# Fitting a minibinder to a CsgD-family regulator

A binder at this site had to cover hydrophobic helical side chains while also accommodating neighboring loops with charged groups and exposed backbone. Burying a nonpolar surface generally helps association, but burying a polar group is costly unless a new partner replaces the water it loses.

The target was a CsgD-family DNA-binding transcriptional regulator from Aureimonas jatrophae, possibly a single domain of it.

Target sequence: MQESQRRSEVELPTVEDMRTAWGMTPAESRLAVLMLKPMSLQDASRHLGISIETARTHLKALFAKTQTNRQAELVIRLLATARQ

Starting minibinder, 93 residues: SEEAQRRRDIAILNGLLNDVRSIDSLLRNDAMEPEELERDIKGNMKLVKAAKRELPAYKGAAQKLYNDLERLLRRVRRKMRGEPPEEEEEEAQ

Structure prediction before any mutation:
Amino acid sequence: MQESQRRSEVELPTVEDMRTAWGMTPAESRLAVLMLKPMSLQDASRHLGISIETARTHLKALFAKTQTNRQAELVIRLLATARQ
Amino acid sequence: SEEAQRRRDIAILNGLLNDVRSIDSLLRNDAMEPEELERDIKGNMKLVKAAKRELPAYKGAAQKLYNDLERLLRRVRRKMRGEPPEEEEEEAQ
Repeated sequence: MQESQRRSEVELPTVEDMRTAWGMTPAESRLAVLMLKPMSLQDASRHLGISIETARTHLKALFAKTQTNRQAELVIRLLATARQ
Repeated sequence: SEEAQRRRDIAILNGLLNDVRSIDSLLRNDAMEPEELERDIKGNMKLVKAAKRELPAYKGAAQKLYNDLERLLRRVRRKMRGEPPEEEEEEAQ
């Protein structure tokens, strides 16, 4: 029989979880959070106030740090950190 | 929990959608070499096929994304062959 707990369950990864697990810079972590949302890279770049080219640079850095090649793979890898 | 799994499933599906949108944009803007884009499309098709198996509540959405990738693959391959662009596909009759 499970006890009812106020704080339960799985949440999306926090910014801190992702930064710690993957060594992200602050700029990279801001992009990573938005990539867990239904946003295009263009929408994310506008949200962050950066150019699309800068966002692509951050995304490539995220791919390198997470050993992924596409946003879906990145998302899967980031979600795995929340399970820790 | 099922709620947590649903949130993860949605995040994964959104990642796949974002990859499809990015590919479409790169192709329309000639922002990536066609050969590289073809490889990227094929990689995404593998992920979408896996999503169809692993996210049963979203099988229809995954199928739509796969169909979109097939259309993009055809467009990229025509460009690689030097063929003129096709007229954009319209809604089915």

The binder's first helix ran along the target's Ala72, Ile76 and Leu79, while its second faced the target's Arg70. All complexes were modelled and all outcomes predicted from them, with nothing measured.

## D19F+N44S

The mutant D19F+N44S scored far below the starting design. Binder Asp19, in helix 1, had rested against target Arg70 and Gln71 and hydrogen-bonded to the backbone of Gln71 and Ala72, whereas binder Asn44 only grazed Arg70. The mutant could not be placed reliably. Phenylalanine cannot make those hydrogen bonds, a plausible cause, although neither mutation was isolated.

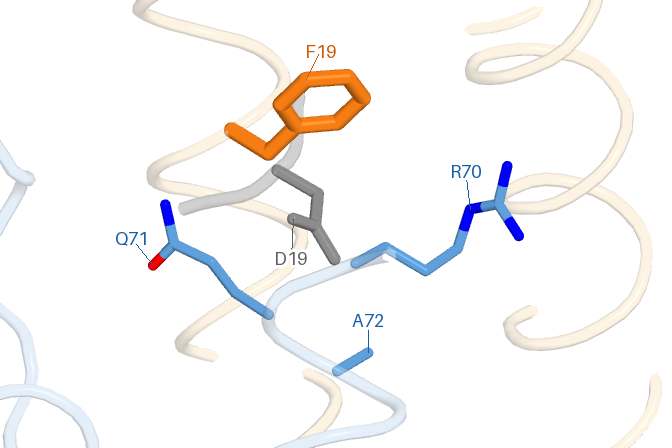
D19F overlaid on the earlier pose, with the old side chain gray, the new one orange, and target Arg70, Gln71 and Ala72 blue. Each close-up shows one of several predicted models, with close polar atoms joined by dashes; the description keeps to bonds found in a majority of the models.

## N44D

N44D was strongly favored by the calculation and became the running best. Where asparagine had hardly reached target Arg70, binder Asp44 packed against it and formed a salt bridge. Along the same helix, Asp40 exchanged its own salt bridge with Arg70 for packing, and Leu47 left Arg70 for target Ile76. Adding charge with little change in size apparently gave the arginine a better-placed partner.

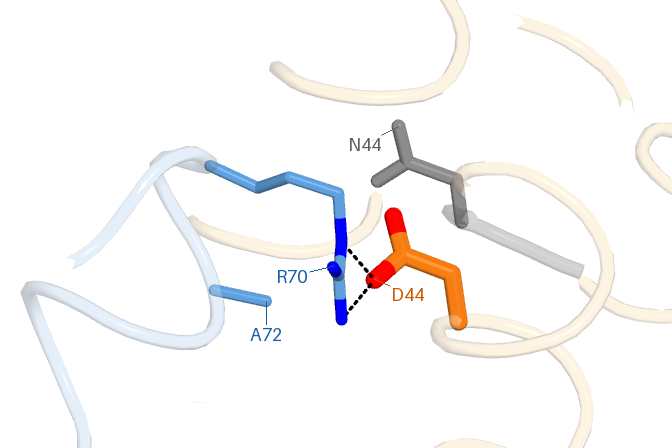
N44D beside target Arg70 and Ala72.

## D40F

With D40F, the modelled interface deteriorated sharply. Binder Asp40 had lain against target Arg70, and its replacement left no dependable binding arrangement. A bulky nonpolar ring may have been a poor match for this polar loop.

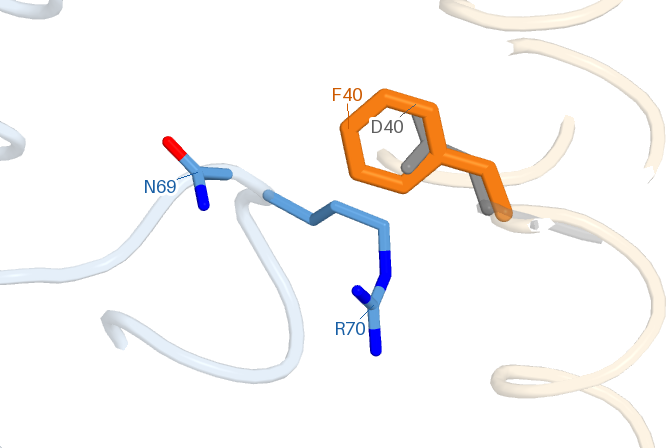
D40F superimposed on the earlier pose, near target Asn69 and Arg70.

## R7A+D40F

R7A+D40F was predicted to be strongly deleterious, and its placement was uncertain. Binder Arg7 had only brushed target Leu12, so shortening it removed little contact. The phenylalanine facing target Arg70, already damaging alone, could account for the result.

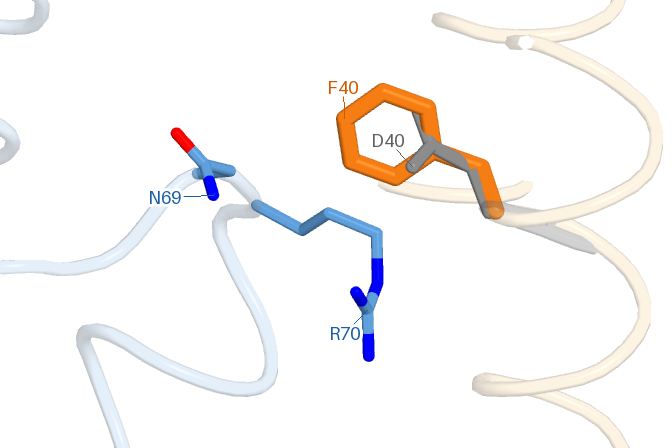
D40F from the double mutant, laid onto the earlier pose by target Asn69 and Arg70.

## G15A+L16I

The calculation heavily disfavored G15A+L16I. In helix 1, Gly15 had lightly touched target Gln71, Ala72 and Val75, and Leu16 had packed against Ala72. No trustworthy complex emerged. Either the added methyl or isoleucine's branching near the backbone could have disturbed this close approach, and this mutant could not distinguish them.

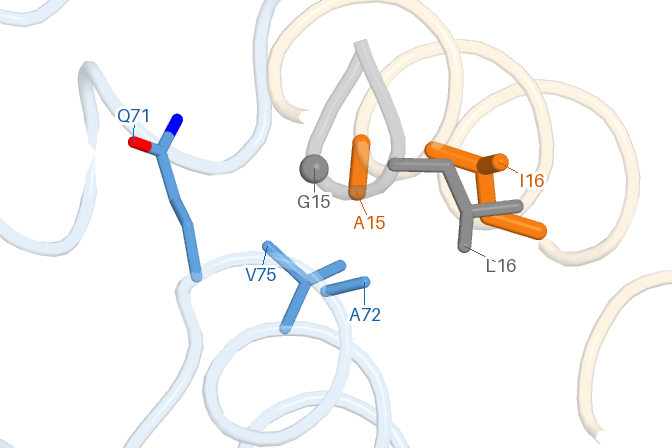
G15A+L16I opposite target Gln71, Ala72 and Val75.

## D40Y

D40Y scored far below the running best. Binder Asp40's contact with target Arg70 gave way to an unresolved interface. Tyrosine's hydroxyl did not make a ring acceptable, suggesting a problem of bulk or shape.

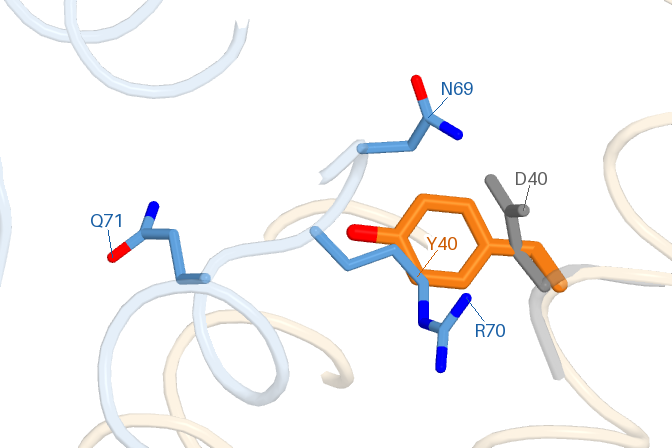
D40Y overlaid on the earlier pose, with target Asn69, Arg70 and Gln71.

## R7A+G15A+E89D

R7A+G15A+E89D was predicted to be beneficial, and all three mutations joined N44D in the running best. Binder Ala15 now packed against target Gln71, Ala72 and Val75, which glycine had merely skimmed. Binder position 7 remained marginal to target Leu12, and position 89, in helix 4, had no persistent target contact before or after.

Alanine can fill a small gap and stabilizes helices better than glycine, making G15A the likeliest contributor, though it was not isolated. In hindsight, suspicion for the G15A+L16I result shifted to L16I.

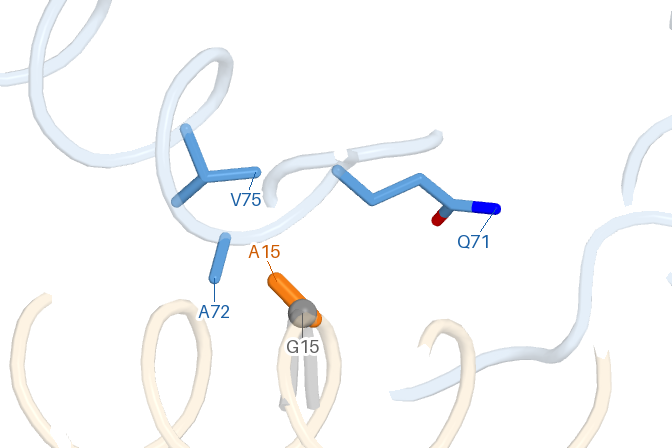
G15A beside target Gln71, Ala72 and Val75.

## D19S

D19S was computed to be highly unfavorable. Binder Asp19 had hydrogen-bonded to the backbone of target Gln71 and Ala72, and with serine the binder found no reliable position. Serine is polar but shorter and uncharged. Together with the phenylalanine mutant, this suggested that the site needed a carboxylate's reach and ability to accept hydrogen bonds.

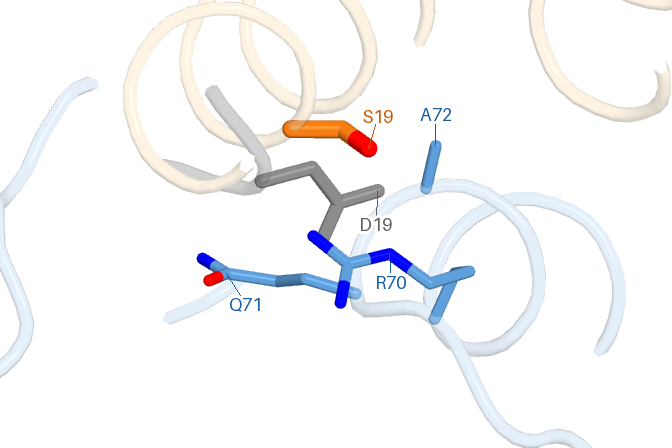
D19S near target Arg70, Gln71 and Ala72.

## A15I

The modelled interface deteriorated greatly with A15I. Binder Ala15 had nestled against target Gln71, Ala72 and Val75, but isoleucine yielded no convincing fit. The space probably held a methyl group and little more.

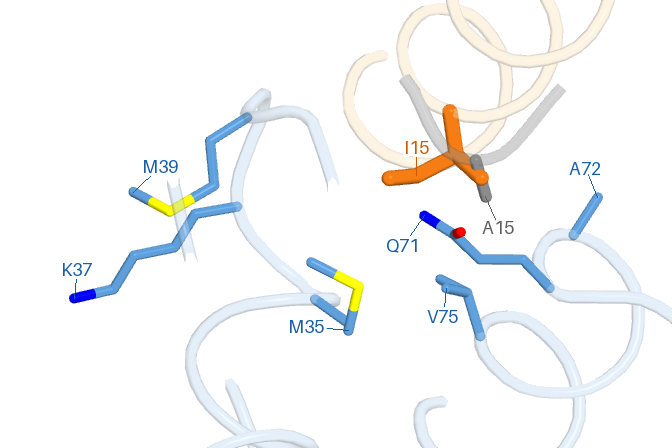
A15I among target Met35, Lys37, Met39, Gln71, Ala72 and Val75.

## R8H+I12L+D40L

R8H+I12L+D40L was strongly disfavored. Binder Arg8 had packed against target Leu79 and hydrogen-bonded to its backbone, Ile12 had covered target Ile76 and Leu79, and Asp40 had met target Arg70. The mutations shortened a hydrogen-bond donor, reshaped a hydrophobic contact and removed a polar group. Without a credible complex, their effects could not be separated.

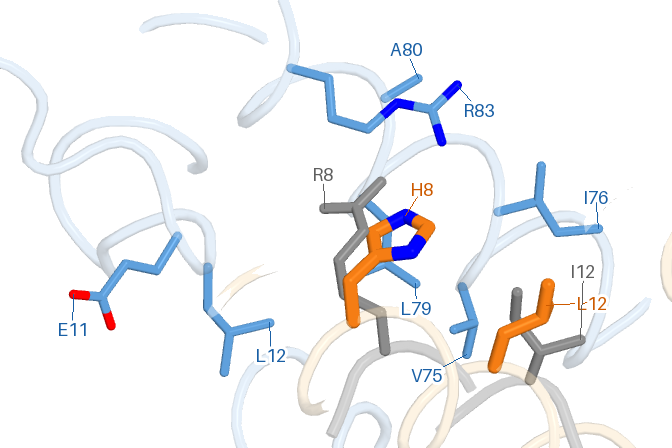
R8H+I12L with target residues including Leu12, Ile76 and Leu79.

## A7R+N18A+D44E

A7R+N18A+D44E scored far below the running best. Restored binder Arg7 packed against target Leu12, but Ala18 lost asparagine's hydrogen bonds to target Gln71 and the Met39 backbone, keeping only a faint Gln71 contact. Binder Glu44 merely grazed target Arg70 and Ala72, without the salt bridge. Binder Asp40 and Leu47 also lost their packing against Arg70 and Ile76, respectively.

Keeping the negative charge had therefore not preserved the ion pair, perhaps because glutamate was too long. The lost hydrogen bonds could have mattered just as much.

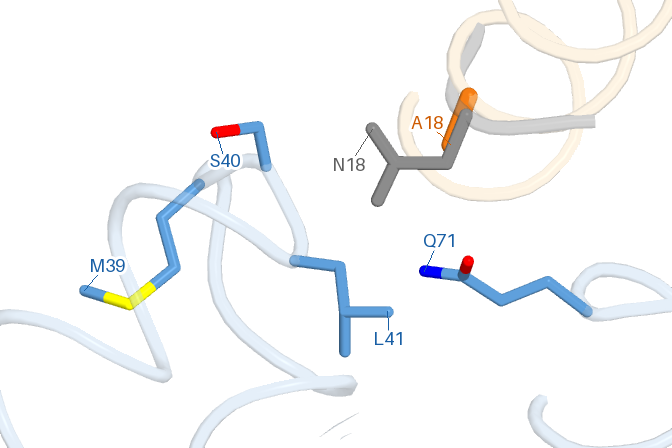
N18A beside target Met39, Ser40, Leu41 and Gln71.

## R8K+L16Y

R8K+L16Y was predicted to be severely deleterious, with no well-defined docking. At binder position 8, lysine kept the charge but lacked arginine's reach toward the target's Leu79 backbone. At position 16, tyrosine may have crowded target Ala72, where leucine had fitted. Either could have been responsible.

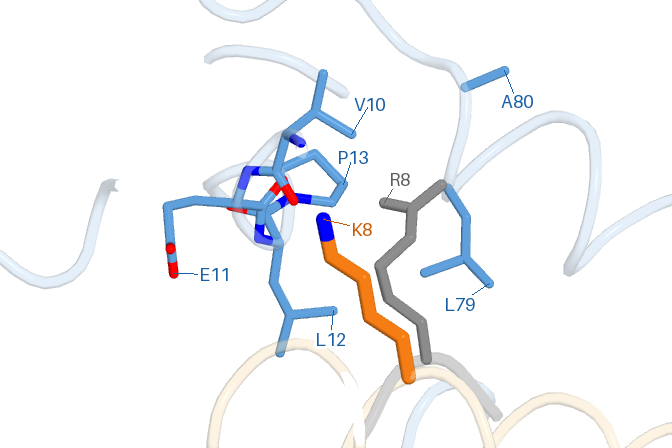
R8K laid onto the earlier pose, with target residues including Leu12, Leu79 and Ala80.

## A4S+A15I

The calculation strongly disfavored A4S+A15I. Binder Ala4 had contacted target Glu11, and Ala15 the patch around target Val75, but the mutant's contacts could not be trusted. Since A15I was damaging alone, little could be learned about the serine.

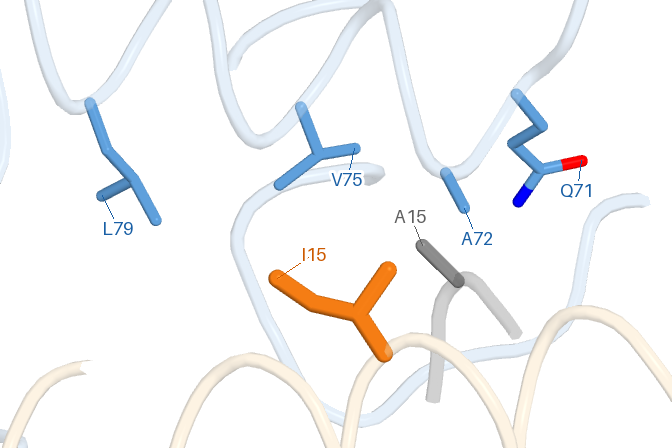
A15I facing target Gln71, Ala72, Val75 and Leu79.

## R8L+N14H+D44Y

R8L+N14H+D44Y was computed to be very unfavorable and had no secure placement. Binder Asn14 had packed against target Pro38 and hydrogen-bonded to the backbone of Lys37 and Met39, a geometry histidine might not reproduce. Leucine could not replace binder Arg8's hydrogen bond, nor tyrosine Asp44's salt bridge, so several causes were plausible.

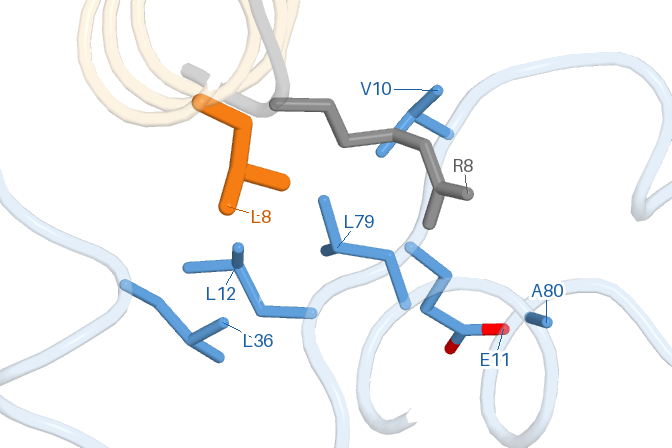
R8L with target residues including Leu12, Leu36 and Leu79.

## D40Q+E86T

The modelled interface improved with D40Q+E86T, which became the running best. Binder Gln40 kept the packing against target Arg70 and added a hydrogen bond to the target's Asn69 backbone, while binder Glu36 also gained one to Asn69. Position 86, in a binder loop, made no lasting target contact with either side chain.

Glutamine's flexible amide seemed to suit a spot where aromatic rings had not, although a contribution from E86T could not be excluded.

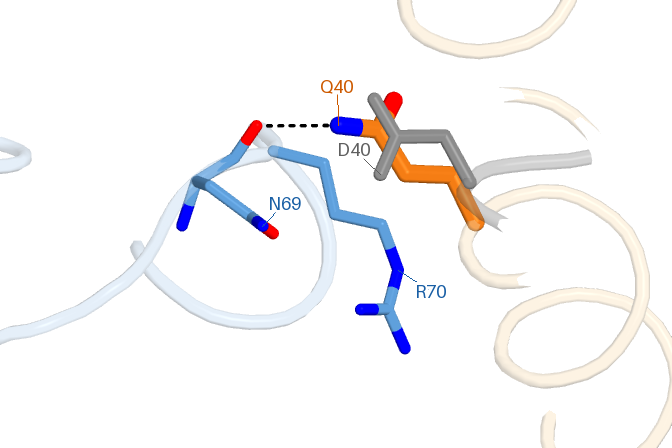
D40Q beside target Asn69 and Arg70.

## A4R

A4R scored below the running best. Binder Ala4 had packed against target Glu11, whereas arginine met Val10 instead, and the backbone hydrogen bond from binder Ser1 to Glu11 disappeared. The longer side chain may have displaced the binder's amino terminus.

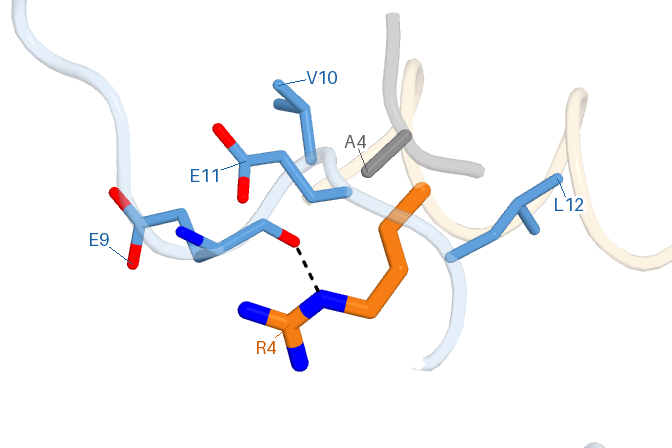
A4R near target Glu9, Val10, Glu11 and Leu12.

## What the target wanted from a binder

The best design overall carried R7A+G15A+D40Q+N44D+E86T+E89D and scored far above the start, with a confidently predicted interface.

Final sequence: SEEAQRARDIAILNALLNDVRSIDSLLRNDAMEPEELERQIKGDMKLVKAAKRELPAYKGAAQKLYNDLERLLRRVRRKMRGEPPTEEDEEAQ

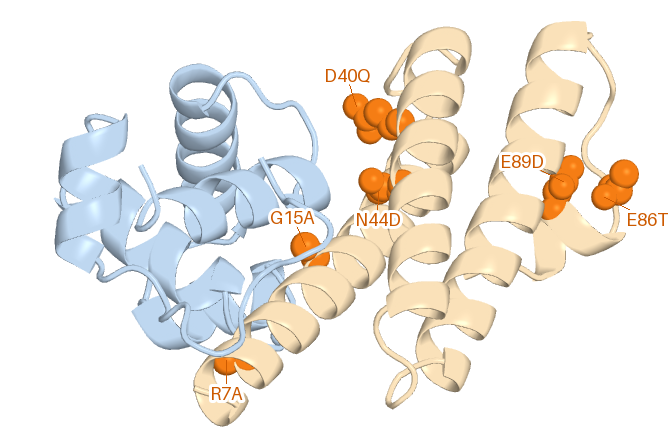
The final complex, with the target pale blue, the binder pale orange and side chains that differ from the start as orange spheres.

In helix 1, the predictions favored a small alanine at position 15 against target Gln71, Ala72 and Val75, with Ile12 and Leu16 retained for hydrophobic packing. Around them, binder Arg8, Asn14, Asn18 and Asp19 hydrogen-bonded to the target backbone, although only Asp19 was tested alone.

In helix 2, they favored aspartate at position 44 to pair with target Arg70, a flexible polar residue such as glutamine at 40, and Leu47 resting against target Ile76.

They disfavored aromatic rings at binder position 40, isoleucine at 15, serine at 19 and arginine at 4. Combined mutations also counselled caution with seemingly conservative swaps such as L16I and D44E. Overall, the predictions favored compact packing where the helices met, bordered by polar side chains of suitable length to reach their partners.